# Substitutions in an antibody against a fungal SDO1/SBDS domain

The starting design is an antibody Fv that the modelling cannot place on its target with confidence. That target is the ribosome maturation protein SDO1/SBDS C-terminal domain-containing protein from Agaricomycetes, possibly just one domain of it. All structures and changes in binding described here are computed, and none has been confirmed by measurement.

Target sequence: MRVRVTMPVNDGKRLREQIVEGAEKVEGDEMGQEEWEVVMLIDPGQFRVMNELLQKECKGKGRIETMSFAATASS

Starting design: VH: EVQLVQSGAEVKKPGASVKVSCEASGYTIADRVTNWVRQATGQGPEWMGWMDLEYGLTGYAQKFQGRVTLTGDTSISTAYMELSSLRSEDTAVYYCARHREVDTLGLRGILDLWGRGTLVTVSS VL: DIVMTQSPSILSASVGDRVTITCRASQTIKTYLAWYQQKPAEAPKLLIYKASTLQSGVPSRFSGSGSGTEFTLTISSLQPDDFGIYYCQQGYSPLLNFGQGTKVEIK

Predicted structure:
């Protein structure tokens, strides 16, 4: 499944390696000034684990959402 | 005791539809991803799709896209697989199977609990 | 689609023999491989996940190894209860492809 994950940049720096390691493919990866955004292909079982990780590690400020179309298909 | 209880065997004519149920006992169906896998006599298992009932998410194998519909009812902890436009080639045992609980991002694609299977026979 | 190819298709062995089953993937699946045992008229049962990790309750005579495209399941001392069909399954892609199976027969 294709997902977009967003979180505060400081949490992103800490969690990035763990999050992208679980992906089949990383399609977009942008570390902005305030937020980190990554678009990637994951296993459906990982959606639950990732949602729980974001709740636990980002104090409710991280989110994961499903995508029907690629937002960064050129990357 | 943790188990998946499937509905009984069915005999269908070509062109009909079948709906197989899979009830989770000892756990809540919405807490795990449920997969559907079929197996024709003398053949290996063939994955059909997955459903996450809590988040309303589904994925289907391309072969079954448009013919298979996965649904569920959280109030009775039950998942359903409906296969339409049945052909004789759809004669198989149909299994529901649970994704293993994943506590790390490095574990995926593991089916740790299987139902006993539902034989669907498509014949005239 | 990732094609999973098992060998041999049929394996005849005696009780006490060391048995090895091979599974090959058409592209790398890293270590995301599971092994299942299926006895007649039963559903598959998980034996090994992540190529080499033994599922709880599975006898220690079962072991798995491999990564990338080549994987093995080994039964160190075949028991009468071990006859049946063994399947490998890739979990790298969400399209959970299975091998065609290896039937283990006791002589």
């Amino acid at each position: 499944m294709r997902v977009r994950v967003t979180m505060p940049v400081n949490d992103g720096k800490r969690l990035r390696e763990q999050i992208v390691e679980g992906a089949e493919k990383v399609e977009g990866d942008e570390m902005g000034q305030e937020e980190w955004e990554v678009v990637m292909l994951i296993d459906p079982g990982q959606f639950r684990v990732m949602n729980e990780l974001l709740q636990k590690e980002c104090k409710g400020k991280g989110r994961i959402e499903t995508m029907s179309f690629a937002a960064t298909a050129s990357s | 005791e943790v188990q998946l209880v499937q509905s009984g065997a069915e005999v269908k004519k070509p062109g009909a539809s079948v709906k197989v149920s899979c009830e989770a006992s000892g756990y809540t169906i919405a807490d795990r991803v449920t997969n559907w896998v079929r197996q024709a006599t003398g053949q290996g298992p063939e994955w059909m799709g997955w459903m996450d009932l809590e988040y309303g998410l589904t994925g289907y194998a391309q072969k079954f896209q448009g013919r298979v519909t996965l649904t569920g009812d959280t109030s009775i902890s039950t998942a359903y697989m409906e296969l339409s436009s049945l052909r004789s080639e759809d004669t198989a045992v149909y299994y529901c199977a649970r994704h293993r609980e994943v506590d790390t991002l490095g574990l995926r694609g593991i089916l740790d609990l299987w139902g006993r299977g539902t034989l669907v026979t498509v014949s005239s | 689609d990732i094609v999973m190819t098992q060998s041999p298709s049929i394996l005849s062995a005696s009780v006490g023999d060391r048995v090895t089953i091979t599974c090959r993937a058409s592209q790398t699946i890293k270590t995301y491989l599971a092994w299942y045992q299926q006895k007649p008229a039963e559903a598959p049962k998980l034996l090994i996940y992540k190529a080499s990790t033994l599922q709880s309750g599975v006898p220690s005579r079962f072991s798995g190894s491999g990564s990338g495209t080549e994987f093995t399941l080994t039964i160190s001392s075949l028991q009468p209860d071990d006859f049946g069909i063994y399947y490998c399954q890739q979990g790298y892609s969400p399209l959970l492809n299975f091998g065609q199976g290896t039937k283990v027969e006791i002589k």

Heavy- and light-chain residues carry the prefixes H: and L:, and residues without a prefix belong to the target. Numbering runs sequentially along each chain and follows no antibody scheme. Each candidate is built from, and compared with, the best design so far, called the baseline.

## 1. What does V to G at position H:33 do?

This valine lies in CDR-H1, and without a reliable pose its partners are unknown. The candidate is predicted to bind more weakly and is dropped. Its placement is also uncertain, so contacts offer no explanation, though glycine generally removes packing surface and loosens the backbone.

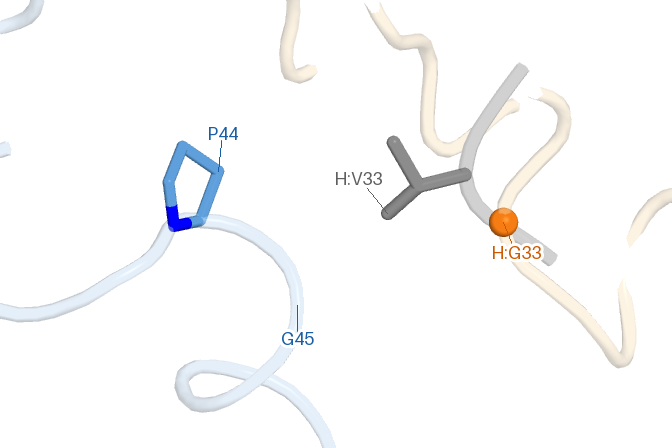
V to G at H:33 near target P44 and G45, with the old side chain gray, the new one orange and target residues blue. Here and below, any dashes link polar atoms that lie close in one sampled model; the discussion ignores those that don't recur across predictions.

## 2. What about L to R at position H:105 with P to L at position L:94?

These residues sit in CDR-H3 and CDR-L3, and neither has contacts that can be trusted yet. Predicted binding is about the same, so the baseline stays. The candidate still has no settled pose, which leaves little to learn about either site.

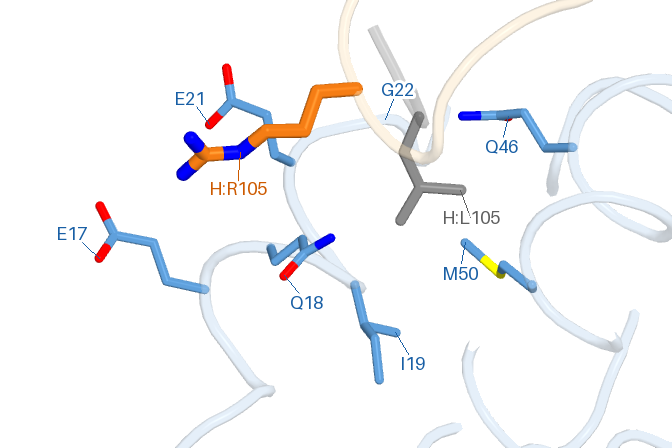
L to R at H:105, with target residues including I19, E21, Q46 and M50.

## 3. How does Y to F at position L:92 fare?

The CDR-L3 tyrosine, whose partners are likewise unknown, loses only its hydroxyl. This substitution is predicted to strengthen binding, and the candidate becomes the baseline.

There is now a credible pose, with L:F92 packed against E24 on a target strand. A plausible reading is that the ring can lie along the glutamate's carbon chain more easily without a hydroxyl that needs water or a hydrogen-bond partner.

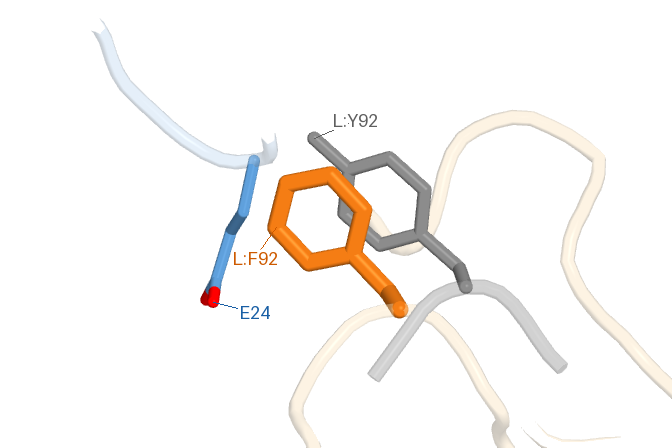
Y to F at L:92 beside target E24.

## 4. What follows from D to I at position H:31?

The CDR-H1 aspartate only grazes R48, on a target helix. The candidate performs about equally in silico and is not kept. H:I31 hydrogen-bonds to R48 through its backbone, which needs no particular side chain, while H:V102 stops packing on G45. The gain and loss may cancel.

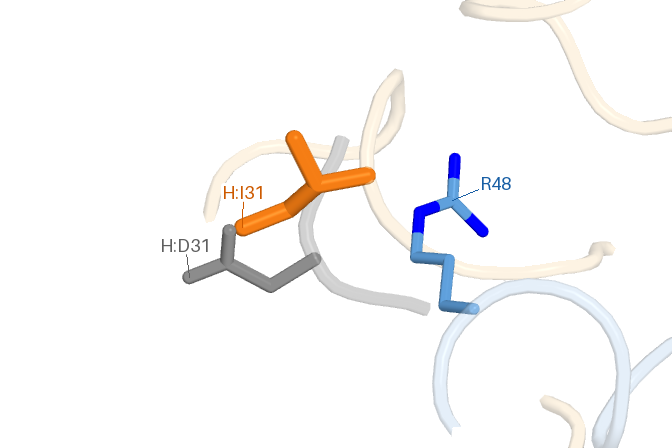
D to I at H:31 beside target R48.

## 5. What happens with P to N at position L:94?

This CDR-L3 proline lightly touches M1, E24 and P44. With asparagine, the design is predicted to bind more tightly and takes over as the baseline.

The contacts do not explain why: L:N94 brushes the same residues, and H:V102 loses its packing on G45. Asparagine does bring a polar amide and a freer backbone, either of which might suit the loop.

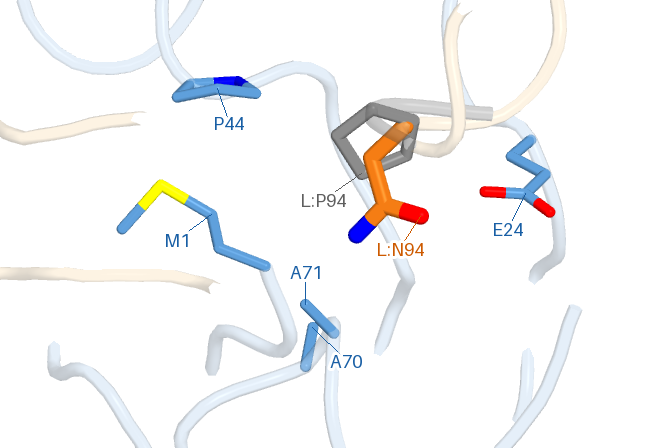
P to N at L:94, with target M1, E24 and P44.

## 6. How do V to Y at position H:102, G to H at position H:109 and Y to I at position L:32 combine?

In CDR-H3, H:V102 packs on V49 and H:G109 makes a backbone hydrogen bond to D43. L:Y32, in CDR-L1, skims E21 and G22. The candidate underperforms in silico and is discarded.

The pose shifts. H:Y102 reaches both V49 and L53, but H:H109 gives up the D43 bond and merely grazes Q46, and L:I32 has no stable contact. H:W50 gains packing on G45 and L:N94 on D43, while H:V33 leaves P44, H:W50 leaves M1 and H:L57 leaves T66. There may be too little room for a side chain at H:109, although no single substitution can be blamed.

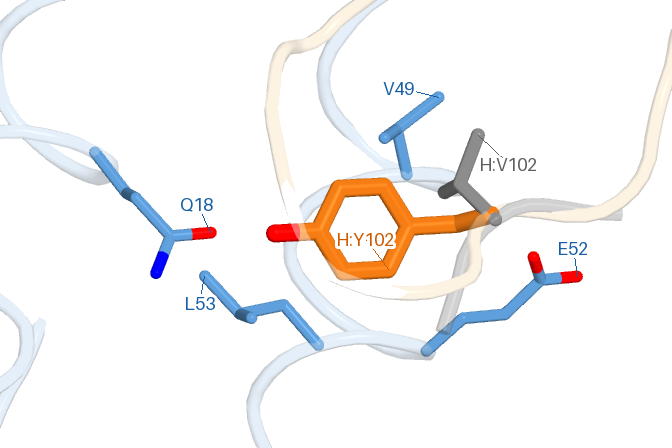
V to Y at H:102 near target V49 and L53, with the old binder laid onto the new pose.

## 7. What comes of R to S at position H:32 with L to K at position H:105?

H:R32, in CDR-H1, has only a glancing contact with R48. H:L105 packs on the helical residues I19, Q46, V49 and M50, and its backbone hydrogen-bonds to Q46. The pair is predicted to weaken binding, so the baseline holds.

H:S32 still grazes R48, but H:K105 keeps no consistent contact. H:Y55 picks up N51, while H:V102 loses V49 and H:L107 loses its backbone bond to Q46. A charged lysine on a largely nonpolar patch is the likelier cause, though it is not tested alone, and arginine here made no evident difference in the unsettled candidate 2.

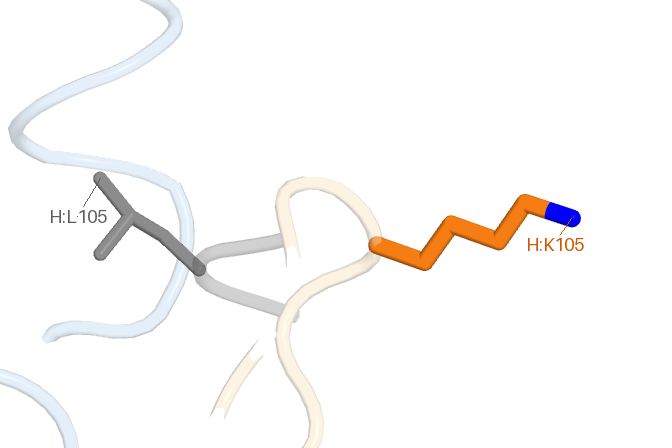
L to K at H:105, with the old binder laid onto the new pose and no target residue close enough to draw.

## 8. What is the effect of D to E at position H:52, E to P at position H:54 and Y to E at position L:32?

Both CDR-H2 acids form salt bridges with R48, while L:Y32 skims E21 and G22. Predicted binding is much weaker, and the candidate is set aside.

No reliable pose remains. Proline removes one acid and constrains the loop, glutamate lengthens the other, and L:E32 may put a negative charge near E21. Any of these could contribute.

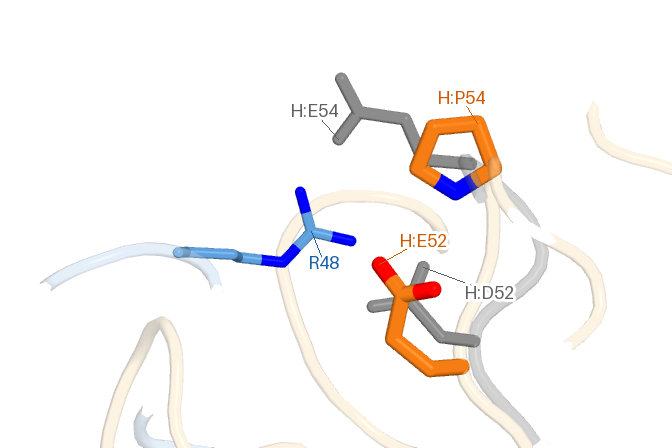
D to E at H:52 and E to P at H:54 near target R48, with the variant laid onto the earlier design's pose.

## 9. What about L to F at position H:57, V to D at position H:102 and N to G at position L:94?

H:L57, in CDR-H2, packs on the strand residue T66. H:V102 rests on V49, and L:N94 lightly touches M1, E24 and P44. This candidate underperforms by a wide margin in silico and is not kept. It cannot be placed with confidence, and this comparison alone cannot apportion the loss among a larger ring, a new charge and a more flexible loop.

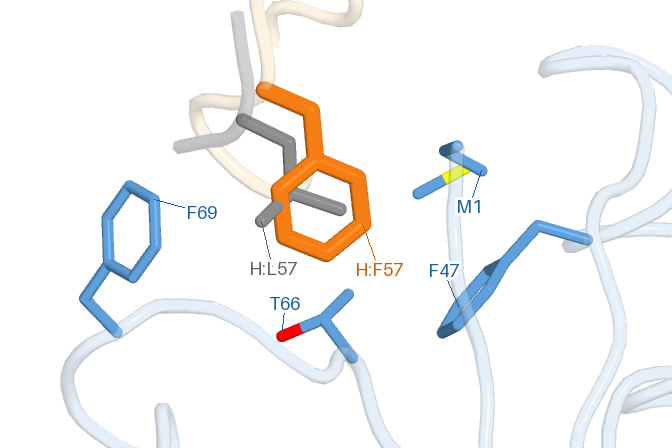
L to F at H:57, with target M1, F47, T66 and F69.

## 10. What does V to D at position H:102 do alone?

The valine makes a nonpolar contact with V49. Replacing it is predicted to weaken binding, and the baseline is unchanged.

The pose again becomes uncertain. Where this position packs on V49, a carboxylate probably pays for shedding water and gets no partner in return. That could account for part of the larger loss in candidate 9.

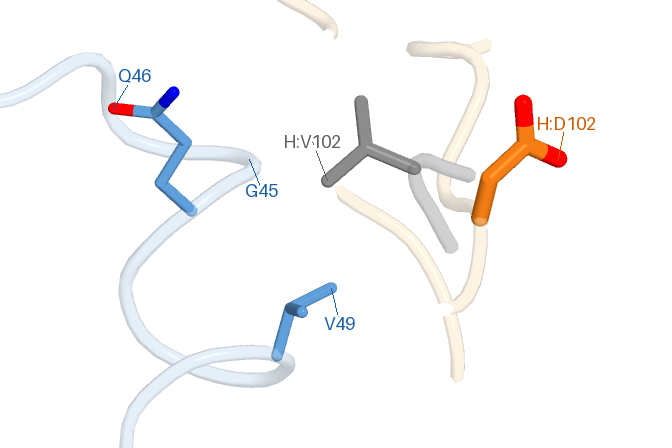
V to D at H:102, with target G45, Q46 and V49.

## 11. What does L to F at position H:57 do alone?

The leucine packs on T66. Phenylalanine leaves predicted binding essentially level and is not adopted. The ring spreads across M1, F47 and T66, so there seems to be room for it, but the broader contact brings no clear benefit.

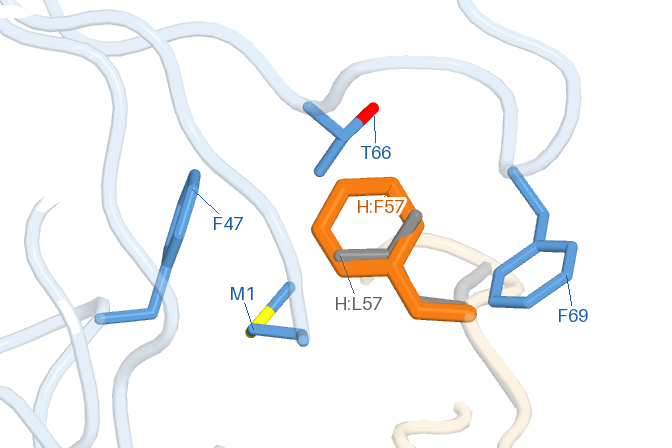
L to F at H:57 among target M1, F47, T66 and F69.

## 12. How do D to Y at position H:52 and G to L at position H:106 fare?

H:D52 has a salt bridge to R48, and H:G106, in CDR-H3, has no lasting contact. The candidate outperforms the baseline in silico and replaces it.

H:Y52 packs on F47 and hydrogen-bonds to R48, and H:L106 packs on E21. H:A30 loses a backbone bond to R48. Tyrosine seems to keep a polar link to the arginine while covering its aromatic neighbour, and leucine supplies surface that glycine lacks. How the gain divides between them is unknown.

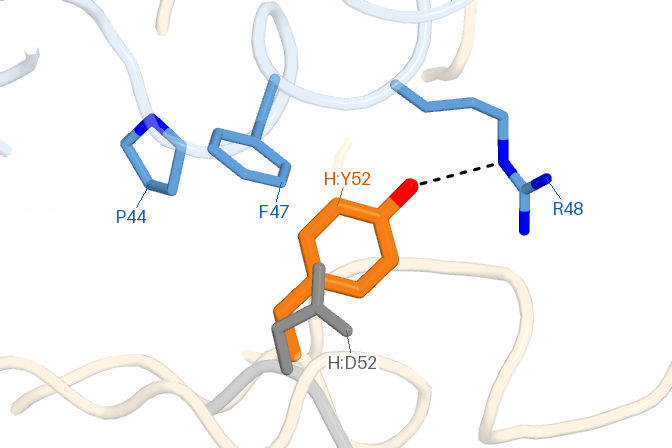
D to Y at H:52, with target P44, F47 and R48.

## 13. What does L to F at position H:57 do in this setting?

The leucine now packs on F47 as well as T66. The prediction is again little changed, and the baseline stays. H:F57 adds M1 and F69 to those partners, which suggests that leucine already provides most of what this patch rewards.

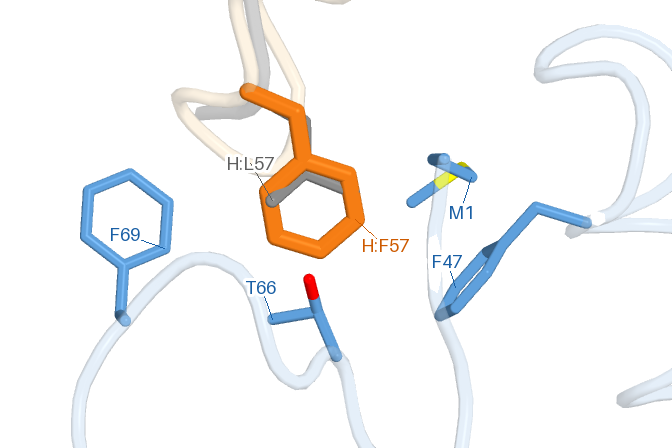
L to F at H:57, shown against target M1, F47, T66 and F69.

## 14. What happens with L to F at position H:57, R to L at position H:100 and V to D at position H:102?

H:L57 packs on F47 and T66. In CDR-H3, H:R100 has no stable target contact, and H:V102 now only grazes V49. Together the substitutions are predicted to strengthen binding, and all are carried into the new baseline.

H:F57 covers M1, F47 and T66, H:L100 makes no stable contact, and H:D102 just brushes V49. H:E54 loses its salt bridge to R48, and H:L105 its packing on Q46. These contacts do not account for the gain. Since phenylalanine alone is neutral, the CDR-H3 changes probably matter, perhaps through loop shape or charge. Aspartate may be tolerated here, unlike in candidate 10, because the valine has little packing left to lose.

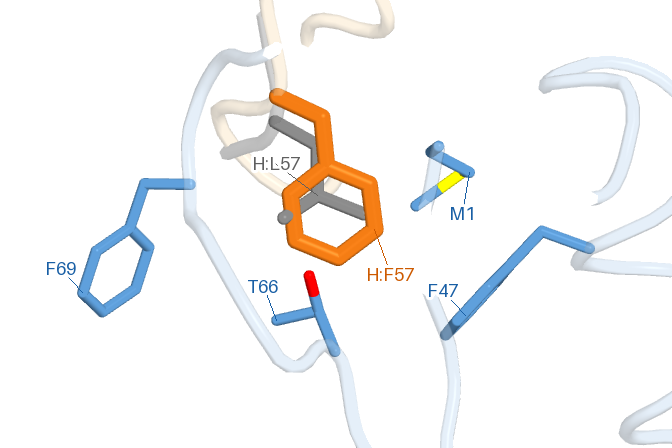
L to F at H:57 next to target M1, F47, T66 and F69.

## 15. What follows from L to T at position L:95?

This CDR-L3 leucine makes marginal contact with A73, near the target's C-terminus. The candidate is predicted to bind about as well as the baseline and is not kept. L:T95 has no steady partner. L:N94 gains a backbone hydrogen bond to E24 while H:R108 loses its salt bridge to that residue, possibly an even trade.

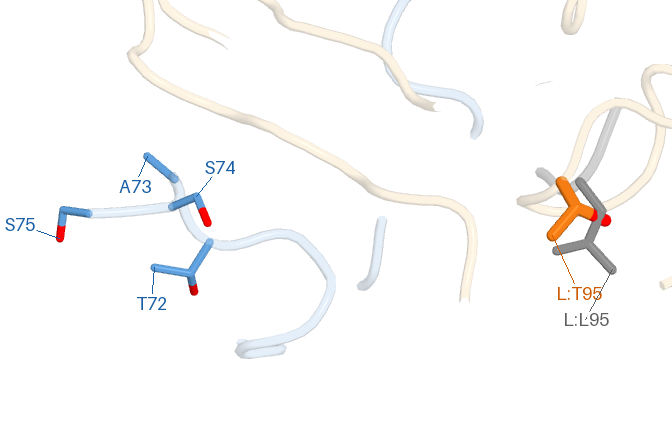
L to T at L:95, with target T72, A73, S74 and S75.

## 16. How do T to D at position H:104, L to G at position H:106 and N to P at position L:94 combine?

H:T104, in CDR-H3, grazes V49, and H:L106 packs on E21. In this baseline, L:N94 hydrogen-bonds to the backbone of I42. The set is predicted to weaken binding greatly and is dropped.

Neither H:D104 nor H:G106 holds a contact, and L:P94 only brushes M1, E24, I42, D43 and P44. H:L107 and H:R108 lose their hydrogen bonds to Q46, and H:R108 its salt bridge to E24. Proline cannot donate a hydrogen bond and glycine has no side chain to pack, so both reversions plausibly loosen the interface, though the new aspartate may contribute too.

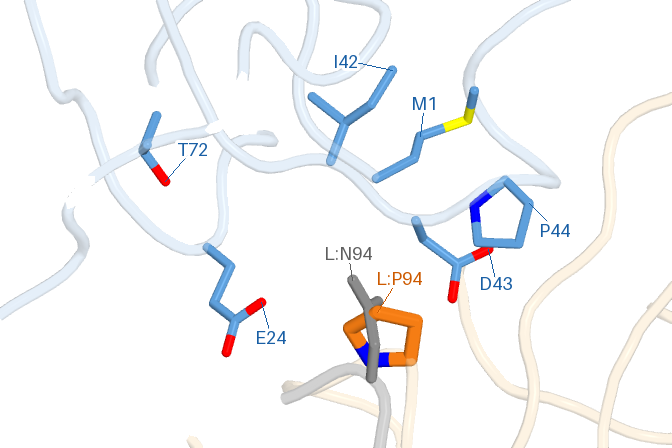
N to P at L:94, with target residues including E24, I42, D43 and P44.

## 17. What about L to V at position H:105 with L to Y at position H:106?

H:L105 packs on V49 and M50 and bonds to Q46 through its backbone, while H:L106 lies against E21. The candidate is predicted to bind far more weakly, leaving the baseline in place.

H:V105 keeps M50 and the Q46 bond but exchanges V49 for Q18, and H:Y106 still packs on E21. Such modest changes only partly explain so large a loss. Valine may be too short to reach V49, or tyrosine too bulky for the loop.

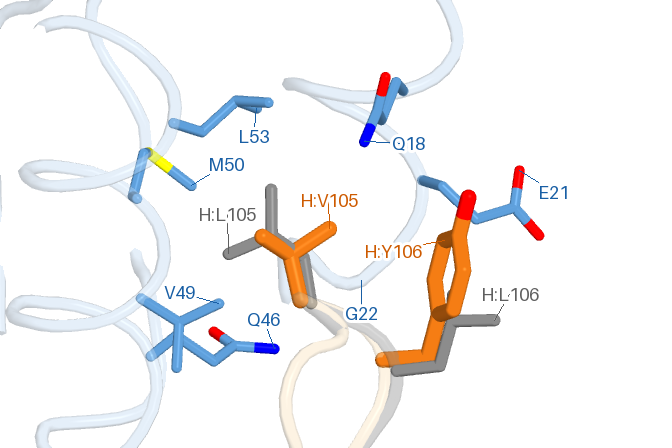
L to V at H:105 and L to Y at H:106, with target residues including Q18, E21, Q46, V49 and M50.

## 18. What comes of F to V at position H:57, T to I at position H:104 and R to W at position H:108?

H:F57 covers M1, F47 and T66, and H:T104 skims V49. H:R108, in CDR-H3, packs on E24 and D43, forms a salt bridge with E24, and hydrogen-bonds to Q46 and the G22 backbone. The candidate falls far below the baseline in silico and is discarded.

It has no dependable pose. Tryptophan cannot reproduce arginine's charge or its several hydrogen bonds in this acidic site, making it the leading suspect. The other substitutions, including the smaller side chain at H:57, may share the blame.

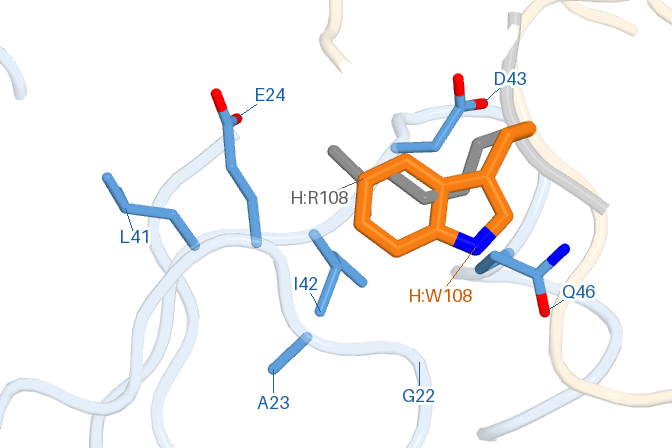
R to W at H:108, with target residues including G22, E24, D43 and Q46.

## Which design comes out best, and what does this target want?

Candidate 14 is the best overall, with a confidently modelled interface and far stronger predicted binding than the start. It carries L:F92, L:N94, H:Y52, H:L106, H:F57, H:L100 and H:D102.

Final design: VH: EVQLVQSGAEVKKPGASVKVSCEASGYTIADRVTNWVRQATGQGPEWMGWMYLEYGFTGYAQKFQGRVTLTGDTSISTAYMELSSLRSEDTAVYYCARHLEDDTLLLRGILDLWGRGTLVTVSS VL: DIVMTQSPSILSASVGDRVTITCRASQTIKTYLAWYQQKPAEAPKLLIYKASTLQSGVPSRFSGSGSGTEFTLTISSLQPDDFGIYYCQQGFSNLLNFGQGTKVEIK

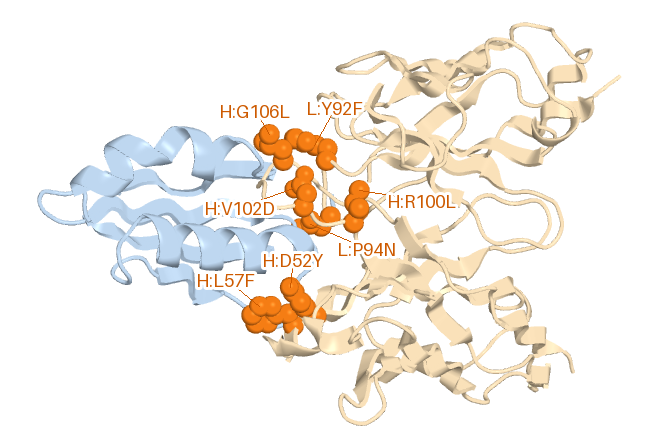
The whole final complex, with the target pale blue, the binder pale orange and side chains that differ from the start as orange spheres.

The predictions favor a CDR-H3 that combines polar anchors with nonpolar packing. H:R108 engages G22, E24, D43 and Q46, H:H99 and the H:G109 backbone bond to D43, and H:E101 pairs with R48. The backbones of H:L105 and H:L107 hold Q46. Leucine appears to suit both H:105, against V49 and M50, and H:106, against E21.

Beside this loop, the modelled interface uses hydrophobic and aromatic side chains. H:V33, H:W50 and H:Y52 cover P44, and H:Y55 and H:F57 cover F47, with leucine doing about as well at H:57. On the light chain, the predictions favor phenylalanine at L:92 against E24, and asparagine over proline at L:94, by the I42 backbone.

They argue against glycine at H:33, and against aspartate at H:102 while that position packs on V49. Less certainly, since these changes come only in combinations, they suggest not shortening or charging H:105, adding a side chain at H:109, or replacing the arginine at H:108.